# Mutating a nanobody against a DUF2283 protein

The target is a DUF2283 domain-containing protein from Methanobrevibacter.

Target sequence: MISKTFKAETDYDYDLDIYSITSCEDFDFKRSLEIEEGIILDFDINDIPISIEILDISERLNLNKKQVQSSNAHMKVKSSKDILEVCITFYVKIQEREISETIDSKIVNSYNIPEMEYITV

Starting nanobody, numbered sequentially along the chain: QVQLVESGGGSVQAGGSLRLSCVASGDTFSIFQMGWFRQAPGKEREGVAALYVSLRRAYYADSVKGRFTVSLDNAKNTVYLQMNSLKPEDTALYYCAAMVSYPLLTLRVSDFDYWGQGTQVTVSA

Here is the predicted structure of the unmutated complex.
């Protein structure tokens, strides 16, 4: 398995309730896919995943916005011949504890995305 | 190299509805997102709603969720803002804006590249 790890920034737009994870590397944007309702994955000109935006994140995680704002997240994108898998793991601080929540999505890989595993740090 | 022209503003009583239109012309193929912003007297311009054009994905500021709807007519290069259940607090000059650089889901004024001249919406109590 070929795996690429890249640095990313997380951002939470409190007013919009949109959570994003964006690569810190230089990239030339190509296109976006809505991989599931309200979850948008962005690709560069080499069809490498570069960012994800998740709408209505507080509702999805059943958290209030302050809890989302204090969270951190990592994304893993696994591309195979037929399937593109996306897993986003949120680390959420509730009082003095930290819990984890995940969002998993699979779509058909009809986009010629290279067979690789992409992991944000 | 993108021009935006808003129309559809006017006066309405609280609880009423209006539909704003924004016609885009010029290099419209480069537009990733169309947005609606507003500026009330004495306040800063704020984001209201936007549409990610290629995905037809709309997103909204909390203050208008459930009342306002953004839609797109591809044939006319026109984005609409349907405003229902209007409140006096919605009174403002409404602007259409376009983003052509990078598809960031945002309602920050600084992230939008092209702007219309605005259309006035007045909601009386």
């Amino acid at each position: 398995m070929i795996s690429k790890t890249f640095k990313a920034e997380t951002d939470y737009d409190y007013d919009l309730d949109i959570y994003s994870i964006t690569s810190c590397e230089d990239f030339d944007f190509k296109r976006s896919l809505e991989i599931e309702e309200g979850i948008i994955l962005d690709f560069d000109i080499n069809d490498i995943p570069i960012s994800i935006e998740i709408l209505d994140i507080s509702e999805r995680l059943n958290l209030n916005k302050k809890q989302v704002q204090s969270s951190n997240a990592h994304m893993k994108v696994k591309s195979s011949k037929d399937i593109l898998e996306v897993c986003i793991t949120f680390y959420v601080k509730i009082q003095e504890r930290e819990i984890s929540e995940t969002i998993d999505s699979k779509i058909v890989n009809s986009y010629n995305i290279p067979e690789m595993e992409y992991i944000t740090v | 190299q993108v021009q935006l022209v808003e129309s559809g503003g006017g006066s309405v009583q609280a609880g009423g509805s209006l539909r704003l239109s924004c016609v885009a012309s010029g290099d419209t193929f480069s537009i990733f997102q169309m947005g609606w912003f507003r500026q009330a007297p004495g306040k800063e311009r704020e984001g209201v709603a936007a549409l990610y054009v290629s995905l037809r994905r709309a997103y909204y500021a909390d203050s208008v969720k459930g009342r306002f709807t953004v839609s797109l007519d591809n044939a006319k290069n026109t984005v609409y803002l349907q405003m229902n259940s209007l409140k006096p607090e919605d009174t403002a000059l409404y602007y259409c804006a376009a983003m052509v650089s990078y598809p960031l889901l945002t309602l920050r004024v600084s992230d939008f590249d092209y702007w219309g001249q605005g259309t006035q919406v007045t909601v009386s109590a």

All structures and binding changes described here are computed predictions, not measurements.

## Candidate 1

Q: The binder's Arg108, in CDR3, forms a salt bridge with target Asp11. Does R108H strengthen or weaken the complex?

A: It is predicted to do neither. His108 only grazes target Asp13, so the salt bridge seems dispensable here. The starting design remains the parent, the best design so far and the base for the next mutation.

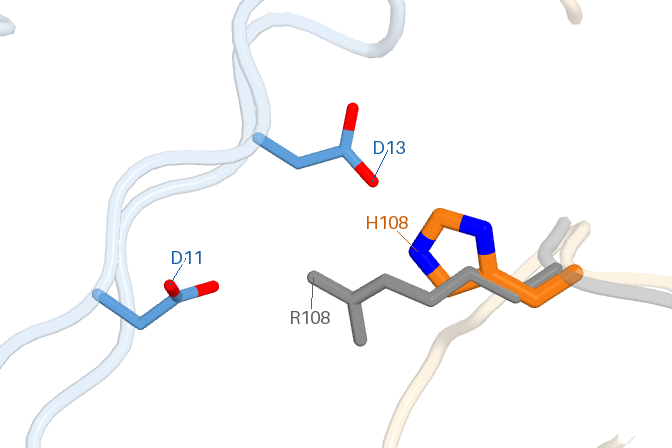
R108H near target Asp11 and Asp13, with the old side chain gray, the new one orange and target residues blue. Here and below, any dashes link polar atoms that lie close in one sampled model; the text counts only contacts that most of the models share.

## Candidate 2

Q: Tyr102 in the binder's CDR3 rests against target Phe27. How would a version differing only by Y102F compare?

A: Its predicted affinity is lower, and the parent stays. Phe102 keeps target Phe27 and adds Thr22, while the binder's CDR2 loses some packing. The hydroxyl may matter, though the contacts do not show why.

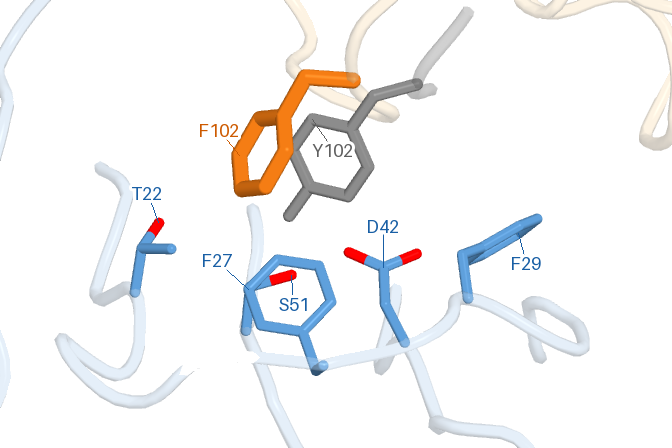
Y102F among target Thr22, Phe27, Phe29, Asp42 and Ser51.

## Candidate 3

Q: The binder's Leu107, in CDR3, touches target Leu16. Is L107Y affinity-enhancing, affinity-reducing or affinity-neutral?

A: Affinity-reducing in the prediction, so it is dropped. Tyr107 leaves Leu16 for target Ile18 and Glu53, hydrogen-bonding to the latter. Binder Arg57 and Leu105 lose target Ile40, suggesting that the larger ring disturbs nearby packing.

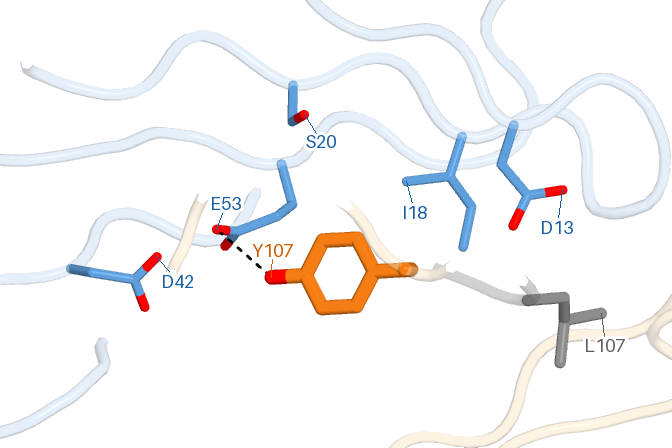
L107Y, with the old binder laid onto the new pose, near target Asp13, Ile18 and Glu53.

## Candidate 4

Q: Arg57 in the binder's CDR2 forms a salt bridge with target Glu34 and lies against target Ile40 and Leu55. Does R57I strengthen or weaken the complex?

A: Neither, as modelled, and the parent stays. Ile57 touches target Glu34 and Ile40, so nonpolar packing may make up for the lost charge pair.

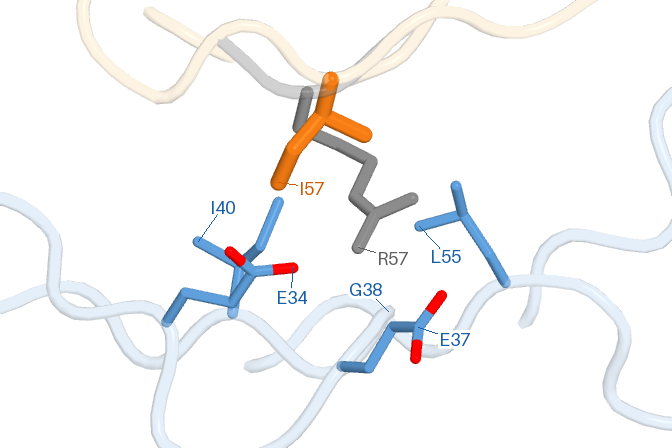
R57I beside target Glu34, Glu37, Ile40 and Leu55.

## Candidate 5

Q: The binder's Thr28, in CDR1, has no lasting target contact. How would affinity compare with T28I alone?

A: Predicted affinity is roughly unchanged, so Thr28 stays. Ile28 does not engage the target either, which probably leaves its added hydrophobic surface unused.

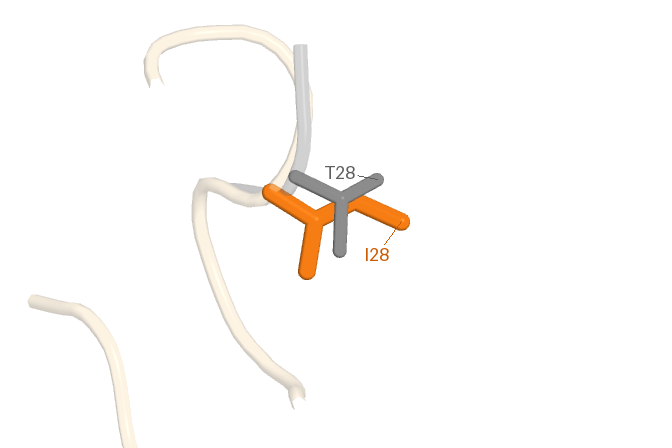
T28I, with no target residue close enough to draw.

## Candidate 6

Q: Ala58 in the binder's CDR2 just brushes target Leu55. Does A58Y count as enhancing, reducing or neutral?

A: It is predicted to reduce affinity sharply and is discarded. No reliable bound arrangement emerges, so new contacts cannot be described. A tyrosine ring may simply be too bulky here.

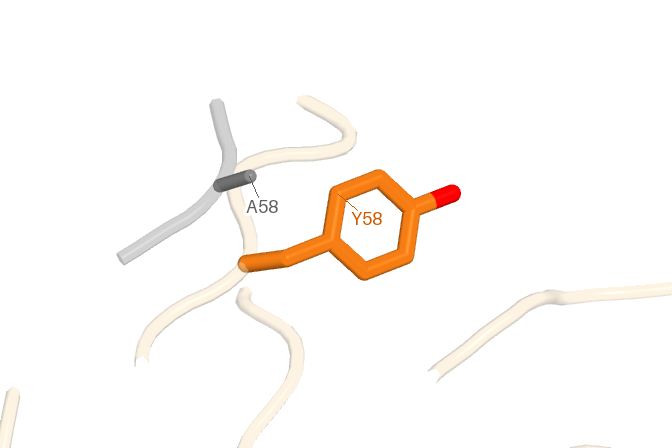
A58Y, with no target residue near enough to show.

## Candidate 7

Q: The binder's Leu55, in CDR2, lies across target Ser32, Leu33, Glu34 and Ile40. Does L55F tighten or loosen the complex?

A: The computed answer is neither, and leucine stays. Phe55 covers the same residues, while binder Arg57 gains a salt bridge to target Glu37 but loses Ile40. This strand surface seems to accept either hydrophobic side chain.

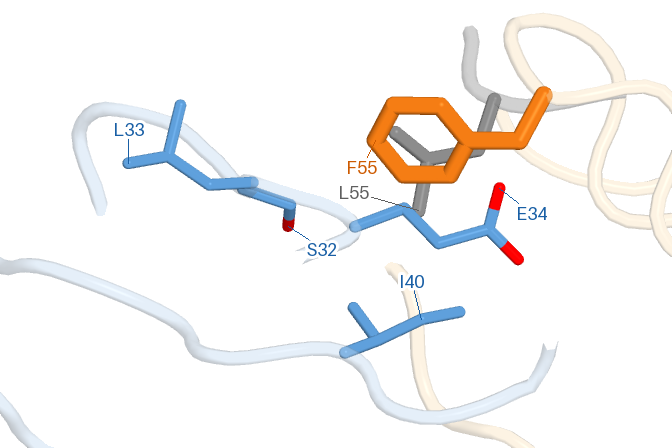
L55F against target Ser32, Leu33, Glu34 and Ile40.

## Candidate 8

Q: The binder's Phe29, in CDR1, makes no steady contact with the target. Imagine changing only F29S: how would affinity compare?

A: Predicted affinity is higher, and this becomes the parent. Ser29 also lacks a steady contact, so the interface does not explain the gain. Removing the ring might let CDR1 settle differently.

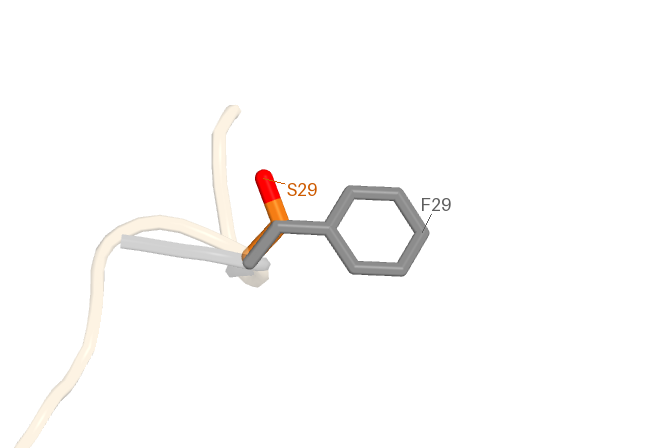
F29S in the binder, with no target residue close enough to draw.

## Candidate 9

Q: Binder Phe32, in CDR1, touches target Phe29, while binder Val53, in CDR2, has no regular target partner. Are F32L and V53I together enhancing, reducing or neutral?

A: Affinity-enhancing by prediction, so both join F29S in the parent. Leu32 still meets target Phe29, Ile53 has no steady contact, and binder Leu55 regains target Leu33. The loops may fit together better, but neither mutation can be credited alone.

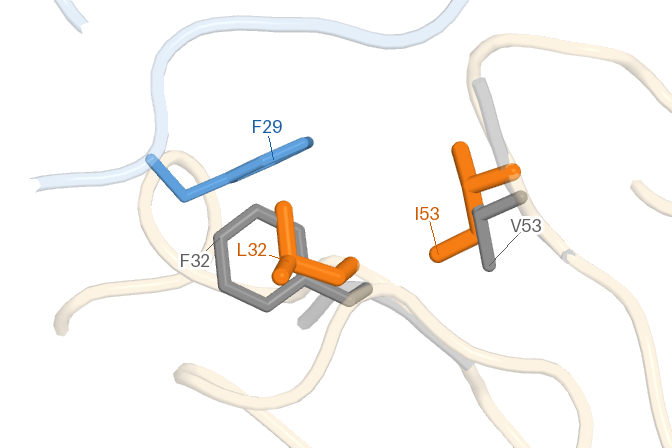
F32L and V53I, shown with target Phe29.

## Candidate 10

Q: Val109 in the binder's CDR3 has no persistent target contact. Does V109T strengthen or weaken the complex?

A: It is expected to do neither, and the parent stands. Thr109 is similar in size and likewise unengaged, which probably makes its hydroxyl unimportant.

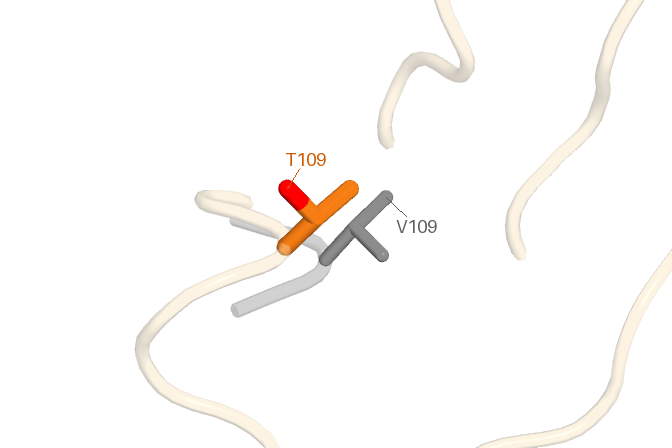
V109T, with no target residue near enough to show.

## Candidate 11

Q: The binder's Tyr59, in CDR2, leans on target Leu16. How would a version with Y59R compare with the parent?

A: Its predicted affinity is far lower, so Tyr59 stays. The complex cannot be placed with confidence. A flexible, charged side chain is plausibly a poor substitute for a ring beside leucine.

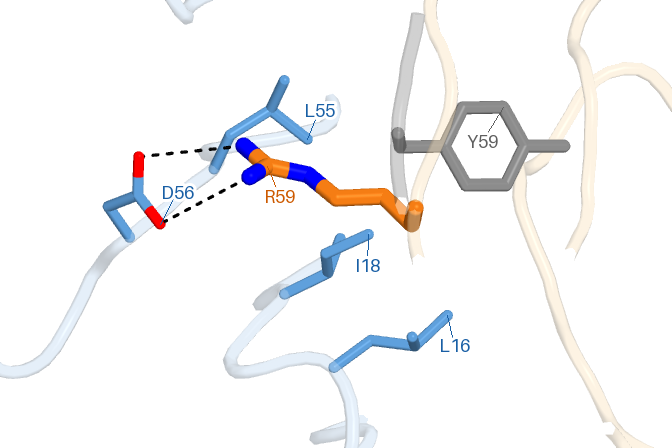
Y59R near target Leu16, Ile18, Leu55 and Asp56.

## Candidate 12

Q: Binder Arg57, in CDR2, pairs with target Glu34 and touches target Leu55. Binder Leu105, in CDR3, sits among target Ile18, Ile40, Glu53 and Leu55, with a backbone hydrogen bond to Glu53. Is R57L plus L105N enhancing, reducing or neutral?

A: Strongly affinity-reducing, as computed, and the pair is dropped. Leu57 touches target Ile40 and Leu55 but forms no salt bridge. Asn105 hydrogen-bonds to target Glu53 and gives up the hydrophobic contacts. Since R57I is tolerated in an earlier parent, L105N is the likelier cause, though it is not tested alone.

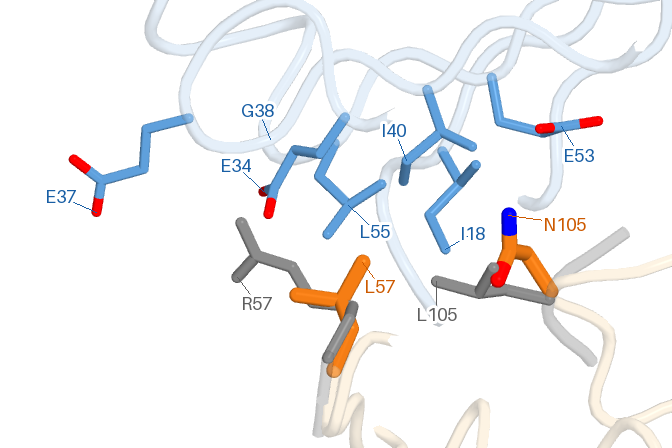
R57L and L105N among target Ile18, Glu34, Ile40, Glu53 and Leu55.

## Candidate 13

Q: Ser54 in the binder's CDR2 has no stable target contact. Does S54P strengthen or weaken the complex?

A: It is predicted to strengthen it greatly and enters the parent. Pro54 meets target Phe29, and binder Tyr52 gains contact with target Ile40 and a hydrogen bond to Asp42. Binder Leu105 loses target Ile40 and its backbone bond to Glu53. Proline probably outweighs these losses by offering a nonpolar ring and stiffening CDR2.

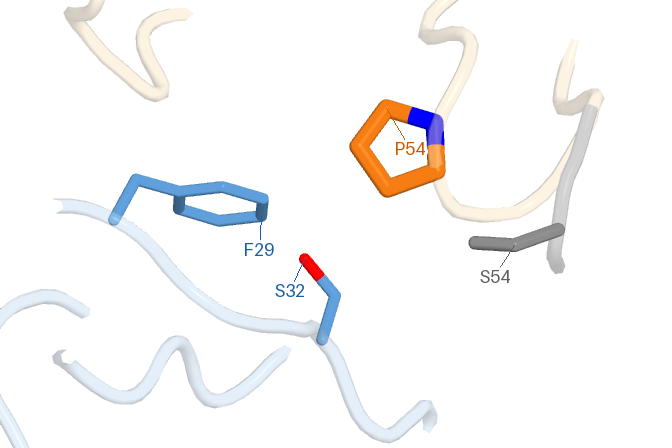
S54P beside target Phe29 and Ser32.

## Candidate 14

Q: In the binder's CDR3, Tyr102 now touches target Thr22 and Phe27, and Arg108 forms salt bridges with target Asp11 and Asp13. How would affinity compare with both Y102F and R108N?

A: Predicted affinity is far lower, and the parent stays. No dependable pose emerges. Y102F is unfavorable alone in an earlier parent, and asparagine cannot keep the salt bridges. Yet R108H is neutral in that earlier parent, so each mutation's share is uncertain.

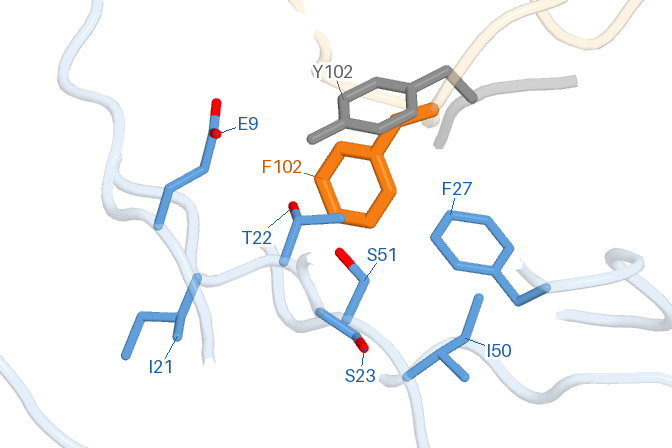
Y102F, with the variant laid onto the earlier design's pose, near target Thr22, Phe27 and Ser51.

## Candidate 15

Q: In the binder's CDR3, Leu104 contacts target Asp11, and Thr106 skims target Asp11, Asp13 and Leu16. Is L104I plus T106I enhancing, reducing or neutral?

A: Strongly affinity-reducing in the prediction, so neither is kept. Ile104 shifts to target Thr22, and Ile106 meets Asp11. Binder Tyr52 loses target Ile40 and Asp42, binder Pro54 loses target Phe29, and the binder's framework Glu46 nears the like-charged target Asp15. The altered loop may tilt the whole nanobody, with neither mutation singled out.

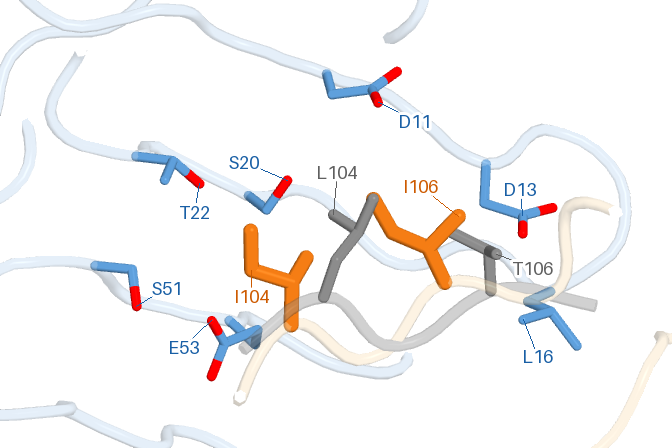
L104I and T106I near target Asp11, Asp13, Leu16 and Thr22.

## The final design

The best design is candidate 13, carrying F29S, F32L, V53I and S54P. It is predicted to bind far better than the start, with a confidently modelled interface.

Final sequence: QVQLVESGGGSVQAGGSLRLSCVASGDTSSILQMGWFRQAPGKEREGVAALYIPLRRAYYADSVKGRFTVSLDNAKNTVYLQMNSLKPEDTALYYCAAMVSYPLLTLRVSDFDYWGQGTQVTVSA

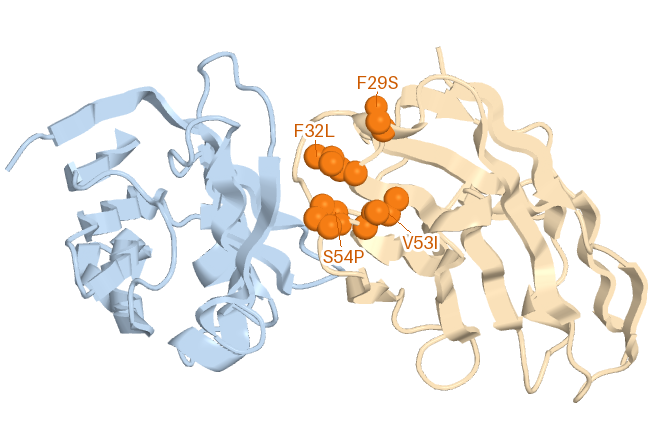
The final complex, with the target pale blue, the binder pale orange and side chains that differ from the start as orange spheres.

## What this target wants from a binder

The predictions favor nonpolar cover for the target's hydrophobic residues. Binder Leu32, Pro54 and Pro103 gather around target Phe29, and binder Tyr102, preferred over phenylalanine, meets target Phe27. Binder Tyr59 and Leu107 cover target Leu16, while binder Leu105 covers target Ile18. Binder position 55 accepts leucine or phenylalanine over target Ile40.

Polar contacts complete the modelled interface. Binder Tyr52 hydrogen-bonds to target Ser32 and Asp42, Arg57 pairs with target Glu34 and Glu37, and Arg108 with target Asp11 and Asp13. Each arginine tolerates the single replacement tried in the starting design.

The predictions favor proline at binder position 54 and, away from the interface, serine over phenylalanine at 29. They disfavor tyrosine at 58 or 107, arginine at 59, and the pairs R57L with L105N, Y102F with R108N, and L104I with T106I.